# Mutating a minibinder against oxaloacetate tautomerase oaa1

The target is mitochondrial oxaloacetate tautomerase oaa1 from Schizosaccharomyces.

Target sequence: MLSRAGKVVCIGRNYAAHIRELNNPFPTKPFFFLKPTSAIVEPGHGNLIIPPDVSAHYEVELGLIMKDRLPARRPVSSNSWLDSIGAYFVGIDMTARNIQNEAKKKGLPWSFAKGYDTFLPVGPIIPKHLIPDPHNVILELSLNGKVVQKDSTSLMLNKIPKIFSSITEAMSLNPGDLVLTGTPKGVGPVVPGDILSARLLTAQEQEIIPSKFEIKAEKCD

Starting minibinder: DNDDDLVSFFKPYYKSFDSPEEMIQYLLDSLRAYLNTNLTPEQRAAIIKIYADFIRAVRRLARQ

Predicted structure:
Amino acid sequence: MLSRAGKVVCIGRNYAAHIRELNNPFPTKPFFFLKPTSAIVEPGHGNLIIPPDVSAHYEVELGLIMKDRLPARRPVSSNSWLDSIGAYFVGIDMTARNIQNEAKKKGLPWSFAKGYDTFLPVGPIIPKHLIPDPHNVILELSLNGKVVQKDSTSLMLNKIPKIFSSITEAMSLNPGDLVLTGTPKGVGPVVPGDILSARLLTAQEQEIIPSKFEIKAEKCD
Amino acid sequence: DNDDDLVSFFKPYYKSFDSPEEMIQYLLDSLRAYLNTNLTPEQRAAIIKIYADFIRAVRRLARQ
């Protein structure tokens, strides 16, 4: 269902420890890129397909599903920004890291690094009321049963109202559009045969139902 | 009511499916994938209720 979204807008460099682990400069403004909706793979609707010669890396992120239109070049209300969110999901912003590194060096777009088919595995729709504060949940990703990312969304450098206001300097957010809010530290490679599992936890480290999903990585052939 | 909020939430996606039955089947396939994880009876019941509410919202869209 989420593959039917109009667009996926992604913030980069939104967690300090992630910026440091990749030796990236800290941004003075939010940094954005797009993923095509053809990259989306949902539970029960396919596997993660790793193309040849791609160093695929996982990046767990809190996803927002827009309910209301936020028009371009109009103020975003600091008191009602939460009302514009209809639901949440957990997404894995899969990245072809070797291609991204080359694009960074050459000043090229990230479209190929971020846009391969299946490079956005997404979990189930999480009803809005199950997450009263999206800045106070824990993102967790496991690789083959081992936790490899686990951090609070309270660590976001740019909170969601700032994310929205920055996007809407350039483009409207329409109902059904998706927003990825950045990844914490601990990104790393995935190879064919690997199994990724992602979920959200409360601040008390209890699983938020229905946040959990699993996806298997397979070789492209 | 809560059903009105869910109807509004699903509306952007509704027209992208060939039929309401296709959209409902998509939601059932997603539910089945989630129920194949390790859940307590209480967690299982909660997930089933959530998806039942989703399907009811899609059926309301199909009527209006």
């Amino acid at each position: 269902m989420l593959s039917r979204a109009g667009k996926v807008v992604c913030i980069g460099r939104n967690y300090a420890a992630h910026i440091r682990e990749l030796n990236n400069p800290f941004p003075t403004k939010p940094f954005f890129f797009l993923k095509p909706t053809s990259a989306i793979v949902e539970p029960g609707h396919g596997n993660l397909i790793i193309p040849p010669d791609v160093s695929a890396h996982y990046e767990v992120e809190l996803g927002l599903i827009m309910k209301d239109r936020l028009p371009a070049r109009r103020p975003v209300s600091s008191n009602s920004w939460l009302d514009s969110i209809g639901a949440y999901f957990v997404g894995i912003d899969m990245t072809a890291r070797n291609i991204q590194n080359e694009a960074k060096k050459k000043g090229l777009p990230w479209s190929f690094a971020k846009g391969y088919d299946t490079f956005l595995p997404v979990g189930p729709i999480i009803p809005k009321h199950l997450i009263p504060d999206p800045h106070n949940v824990i993102l967790e990703l496991s690789l083959n049963g081992k936790v490899v990312q686990k951090d609070s969304t309270s660590l976001m450098l740019n909170k969601i109202p700032k994310i929205f206001s920055s996007i809407t300097e350039a483009m409207s957010l329409n109902p059904g559009d998706l927003v990825l809010t950045g990844t914490p530290k601990g990104v790393g490679p995935v190879v064919p045969g690997d199994i990724l599992s992602a979920r959200l936890l409360t601040a008390q480290e209890q699983e938020i139902i229905p946040s959990k999903f699993e996806i298997k990585a397979e070789k492209c052939d | 009511d809560n059903d009105d909020d869910l109807v509004s939430f699903f509306k952007p996606y509704y027209k992208s499916f060939d039929s309401p039955e296709e959209m409902i089947q998509y939601l059932l396939d997603s539910l089945r994938a989630y129920l194949n994880t390790n859940l307590t009876p209480e967690q299982r019941a909660a997930i089933i209720k959530i998806y039942a509410d989703f399907i009811r919202a899609v059926r309301r869209l199909a009527r209006q």

Every structure and binding effect here is computed, not measured.

## P12T/F17W

The binder's Pro12 rests against target Pro175 and Gly176, and its Phe17 against target Met1 and Arg4. Is the target predicted to be bound less tightly after P12T/F17W?

No, about equally tightly, so the starting design remains the parent sequence. Thr12 keeps only Pro175, and the larger Trp17 finds no new partners.

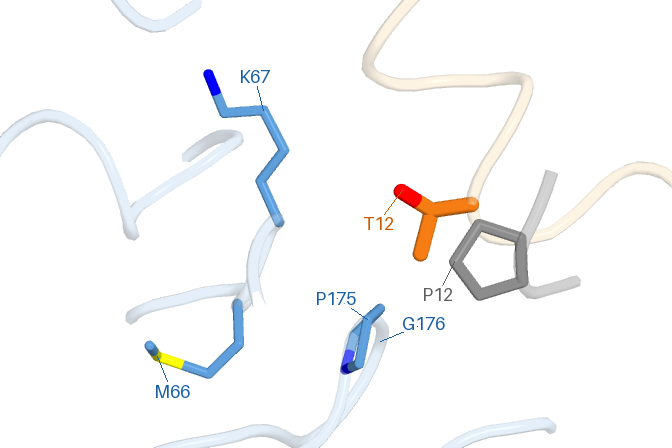
P12T beside target Met66, Lys67, Pro175 and Gly176, with the old side chain gray, the new one orange and target residues blue. The close-ups each come from a single predicted structure, whose polar contacts are dashed; some don't hold up in repeat predictions, and the text doesn't count them.

## P12V/N38H

Pro12 changes along with Asn38, a binder loop residue without steady target contact. Does P12V/N38H at least match the parent sequence in predicted binding?

Yes, it far surpasses it and becomes the parent sequence. Val12 touches target Lys67 and Pro175, His38 hydrogen-bonds through backbone to target Lys212, and binder Glu22 gains a salt bridge to target Arg4. Valine may suit Lys67's hydrocarbon stem, though neither mutation can be credited alone.

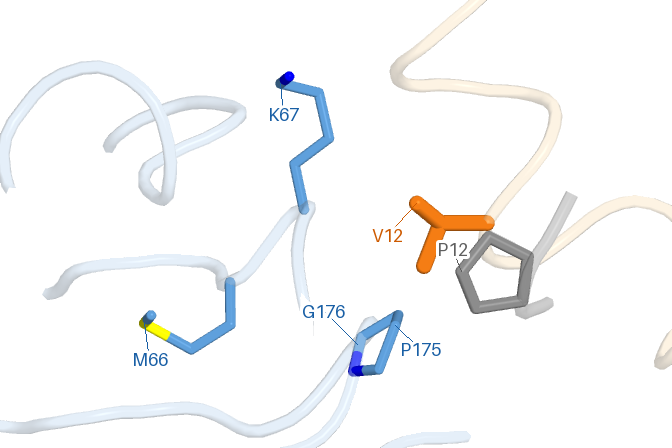
P12V near target Lys67, Pro175 and Gly176.

## N2V/Y13F/Y26D

Binder Asn2 touches target His129, and binder Tyr26 meets target Glu42 and His45. Tyr13 lies among target Met1, Arg4, Ile65 and Gly176, hydrogen-bonding to Gly176's backbone. What should these mutations do to complex formation?

They are predicted to favor it, and all three carry forward. Val2 keeps His129, and Phe13 keeps its neighbors without the hydrogen bond, suggesting that the ring matters more than the hydroxyl. Asp26 hydrogen-bonds to Met1's backbone, perhaps offsetting its closeness to the like-charged Glu42.

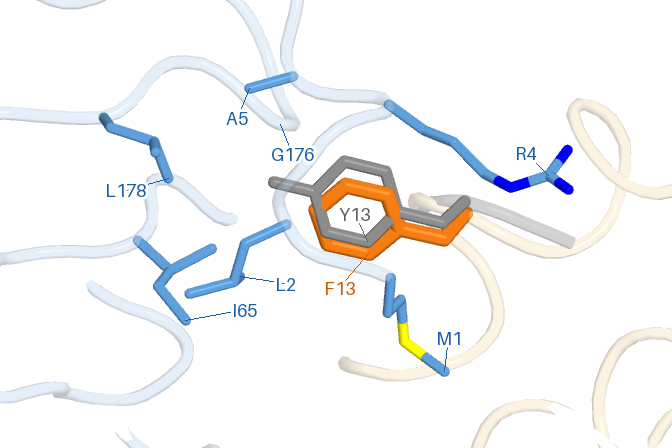
Y13F among target Met1, Arg4, Ile65 and Gly176.

## Y34S/I47L/F54A

Binder Tyr34 contacts target Pro124, Pro210 and Lys212. In the third helix, Ile47 meets target Ile209 and Pro210, and Phe54 meets target Pro127. Is the predicted effect on affinity enhancing, neutral or detrimental?

Neutral, and the parent sequence stays. Ser34 only grazes Pro124 and Ala54 loses contact, but Leu47 preserves its partners. Binder Ile50 now reaches Pro127, which may compensate.

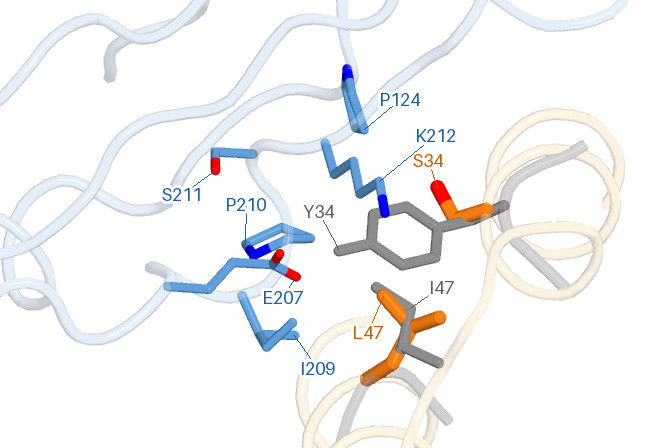
Y34S and I47L near target Pro124, Ile209, Pro210 and Lys212.

## F9Y/F10L

In the binder's first helix, Phe9 nestles against target Ile65, Gly86, Ala87 and Ile125, while Phe10 touches target Met1. Do we expect looser binding after F9Y/F10L?

Yes, much looser, so the pair is dropped. Both new residues keep the old partners, leaving the loss largely unexplained by contacts. Tyr9's hydroxyl may be costly in such a nonpolar patch, or Leu10 may cover Met1 less well.

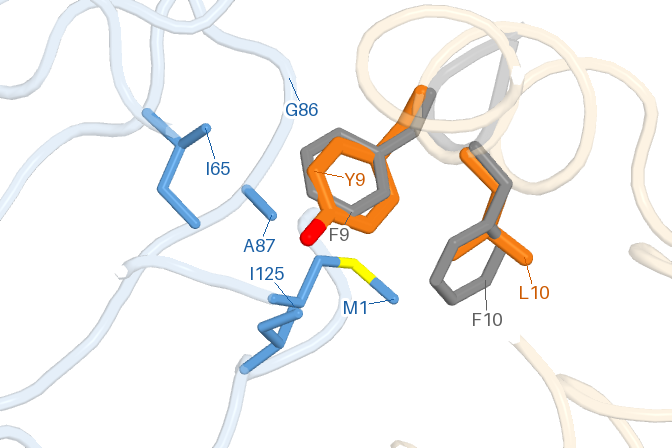
F9Y and F10L against target Met1, Ile65, Gly86, Ala87 and Ile125.

## D5E/T37L

Binder Asp5 has no steady target contact, and Thr37 just brushes target Lys212. If we need predicted binding at least as good as the parent sequence's, does D5E/T37L clear that bar?

Yes, it surpasses it and becomes the parent sequence. Glu5 touches target Lys128 and hydrogen-bonds to target His129, including its backbone. Leu37 lies against target Lys212 and Glu214. Longer side chains plausibly close gaps at both sites, outweighing the loss of binder His38's hydrogen bond.

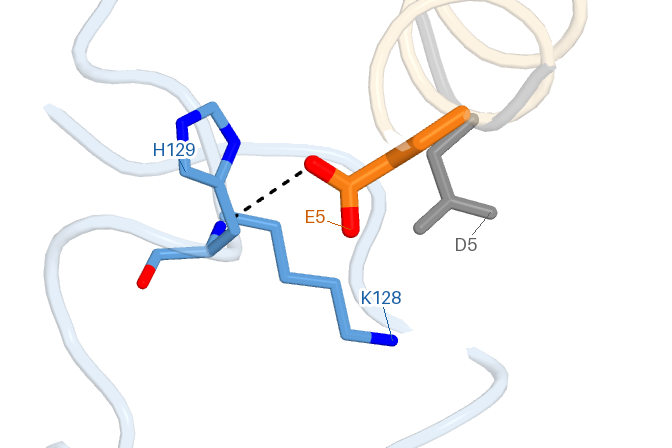
D5E next to target Lys128 and His129.

## F9A/D29F

Binder Phe9 fills the patch around target Ile65 and Ile125, whereas Asp29 skims target His45. How is complex formation predicted to respond to F9A/D29F?

It is strongly disfavored, and both mutations are discarded. The variant cannot be placed reliably on the target, so its contacts are unknown. Alanine probably leaves the nonpolar patch uncovered, although Phe29 could contribute.

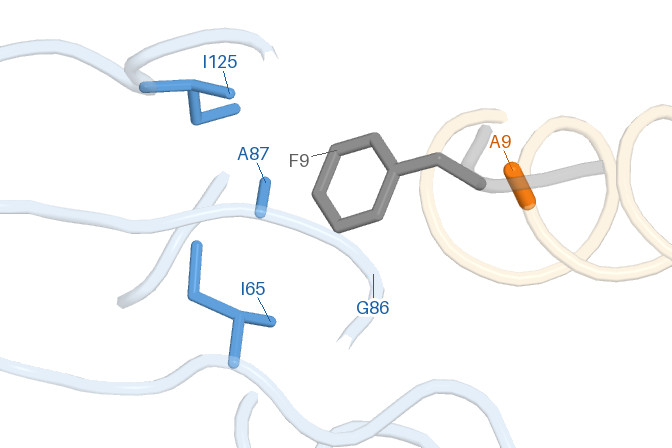
F9A overlaid on the parent sequence's pose, with target Ile65, Gly86, Ala87 and Ile125.

## F13H/A46E/Y51S

Binder Phe13 sits among target Met1, Arg4, Ile65 and Gly176. Ala46 touches target Ile209, and Tyr51 lightly meets target Pro124. Should these mutations enhance modelled affinity, leave it alone or harm it?

They harm it greatly and are dropped. No trustworthy binding mode emerges. Polar histidine and charged glutamate may both be poor partners for the isoleucines, while losing Tyr51 could unsettle the binder's fold.

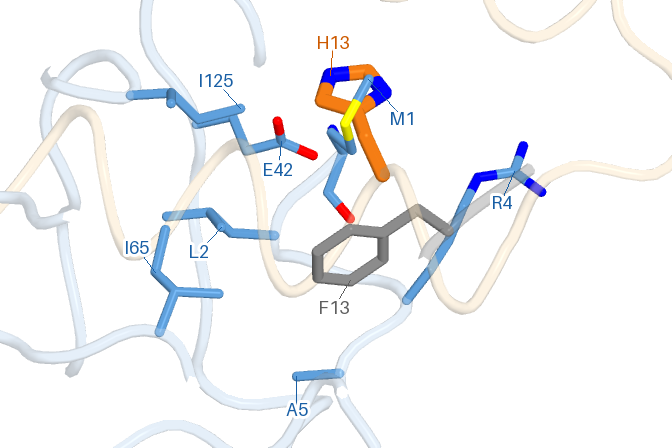
F13H overlaid on the parent sequence's pose, near target Met1, Arg4 and Ile65.

## A33Y/Y34S

In the binder's second helix, Ala33 touches target Pro43, and Tyr34 spans target Pro124, Pro210 and Lys212. Will the modelled grip weaken after A33Y/Y34S?

No, it is about as tight, and the parent sequence stands. Tyr33 adds target Gly44 and Phe213, plus a hydrogen bond to target Glu214's backbone. These gains may balance Ser34's near loss of contact and the disappearance of binder Glu5's hydrogen bonds.

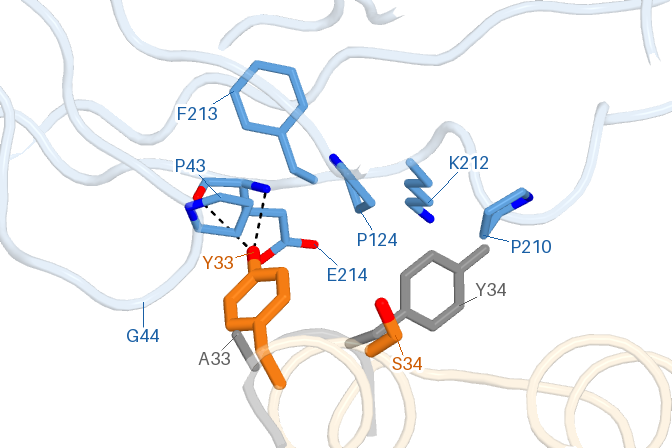
A33Y and Y34S near target Pro43, Gly44, Pro124, Phe213 and Glu214.

## A46W/I50G

Binder Ala46 and Ile50 both touch target Ile209, with Ile50 also meeting target Pro210. Is A46W/I50G expected to bind at least as well as the parent sequence?

No, it falls short and is set aside. Trp46 adds target Leu130, but Gly50 makes no steady contact and binder Ile47 loses Ile209. Glycine removes nonpolar surface and tends to loosen helices, which may outweigh anything tryptophan offers.

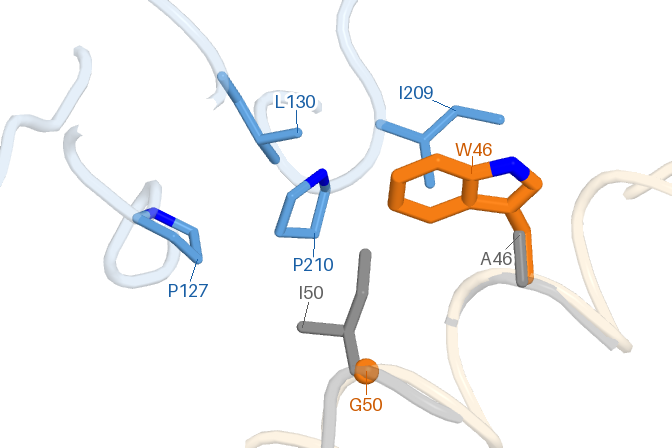
A46W and I50G facing target Pro127, Leu130, Ile209 and Pro210.

## S16T/L37H

Binder Ser16 touches target Arg4, with a hydrogen bond involving backbone, and Leu37 leans on target Lys212 and Glu214. What is the forecast for complex formation with S16T/L37H?

It is predicted to be essentially unaffected, so the parent sequence is kept. Thr16 reproduces serine's interactions, and His37 retains leucine's partners while adding target Phe213. Position 37 apparently need not be strictly nonpolar.

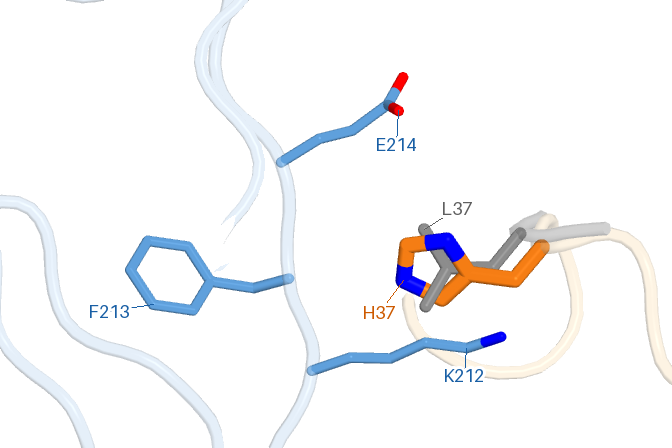
L37H beside target Lys212, Phe213 and Glu214.

## E5Q/S30Q/I50L

Binder Glu5 engages target Lys128 and His129, Ser30 grazes target Pro124, and Ile50 meets target Ile209 and Pro210. Would you class the predicted change in affinity as enhancing, neutral or detrimental?

Neutral, and nothing carries forward. Gln5 keeps just a faint contact with His129, while Gln30 hydrogen-bonds to target Glu42, possibly an even trade. Leu50 stays on nonpolar ground, exchanging Ile209 for target Pro127.

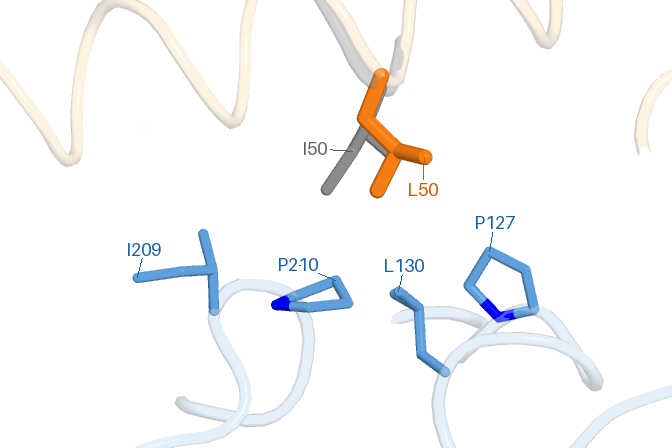
I50L among target Pro127, Leu130, Ile209 and Pro210.

## Y34S/L37F

Binder Tyr34 and Leu37 both contact target Lys212, with Tyr34 also covering target Pro124 and Pro210. Is the target predicted to be held less tightly after Y34S/L37F?

Yes, far less tightly, with no dependable placement of the binder, and the pair is dropped. Y34S was tolerated in other combinations, so suspicion falls on the bulky Phe37, or on altering both of Lys212's neighbors without compensation.

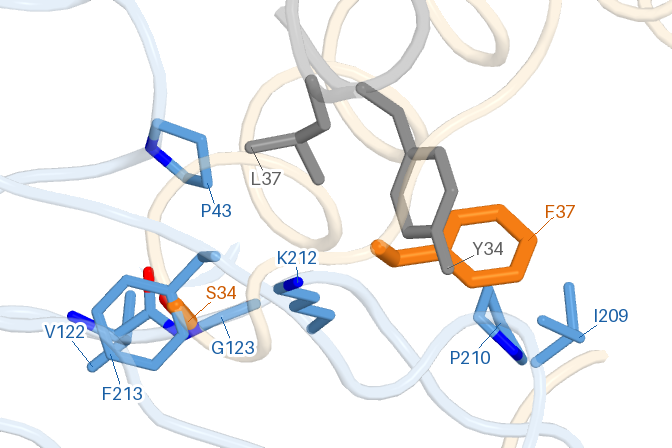
Y34S and L37F overlaid on the parent sequence's pose, near target Pro210, Lys212 and Phe213.

## F9Y/L37R/A46L

Binder Phe9 occupies the target's Ile65 patch, Leu37 touches target Lys212 and Glu214, and Ala46 meets target Ile209. Does this variant hold its own against the parent sequence in predicted binding?

No, it falls short and is not kept. Tyr9 adds target Met1, and Leu46 retains Ile209. Arg37 hydrogen-bonds to Lys212's backbone but brings like charges together, while binder Tyr34 loses Lys212. That repulsion and Tyr9's hydroxyl are both plausible costs.

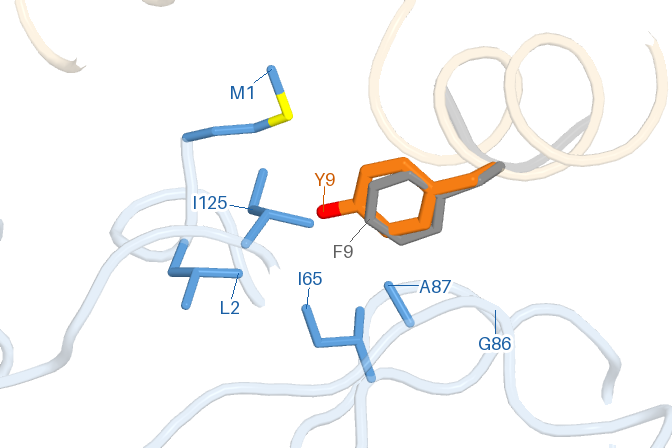
F9Y with target Met1, Ile65, Gly86, Ala87 and Ile125.

## F9Y/E22G/L27G

Alongside Phe9 in the target's Ile65 patch, this design changes binder Glu22, salt-bridged to target Arg4, and Leu27, which touches target Met1. How should complex formation fare?

It is predicted to be strongly disfavored, and the parent sequence stays. The modelled arrangement is too uncertain to give contacts. The glycines remove a charge pair and a nonpolar contact and probably destabilize the second helix, on top of any cost from Tyr9.

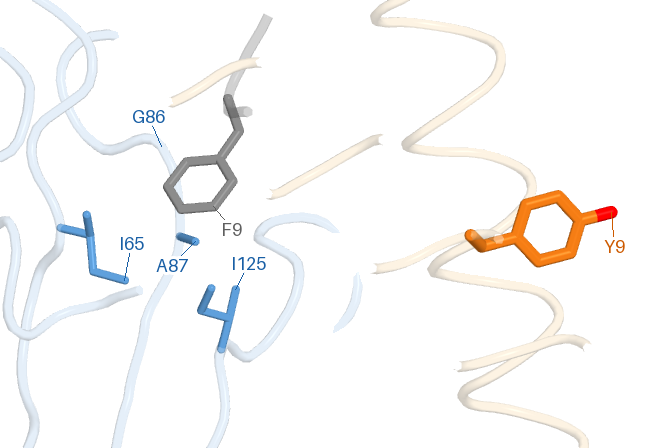
F9Y overlaid on the parent sequence's pose, beside target Ile65, Gly86, Ala87 and Ile125.

## What the target wants from a binder

The best design combines N2V/D5E/P12V/Y13F/Y26D/T37L/N38H and is predicted to bind far better than the start, with a confidently modelled interface.

Final sequence: DVDDELVSFFKVFYKSFDSPEEMIQDLLDSLRAYLNLHLTPEQRAAIIKIYADFIRAVRRLARQ

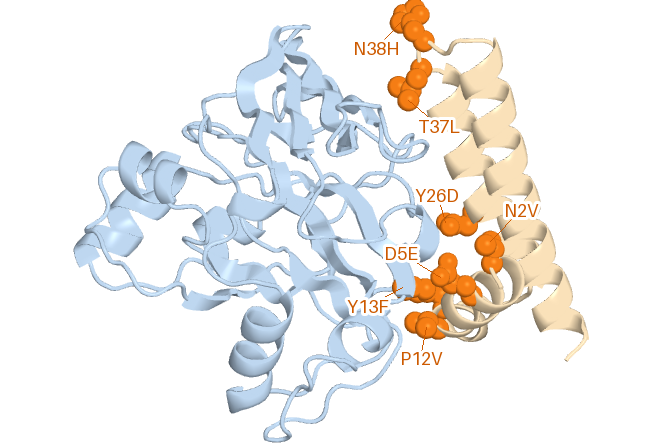
The final complex, with the target pale blue, the binder pale orange and the mutated side chains as orange spheres.

The predictions favor a nonpolar face on the binder's first helix: Phe9 against target Ile65, Gly86, Ala87 and Ile125, Phe10 and Phe13 against target Met1, and Val12 by target Lys67 and Pro175. Every design replacing Phe9 fares worse, although each also carries other mutations.

Around that core, they favor binder Glu22 opposite target Arg4, Glu5 or a compensating polar contact elsewhere, and leucine or histidine at 37 beside target Lys212. Isoleucine or leucine at binder positions 47 and 50 suits the target's surface around Pro210. Binder Tyr34 and Phe54 appear replaceable when other contacts make up the difference.

The predictions argue against glycine at helical contact positions, polar replacements for binder residues 9, 13 and 46, and arginine or phenylalanine at 37, with the caution that each was tested only in combination.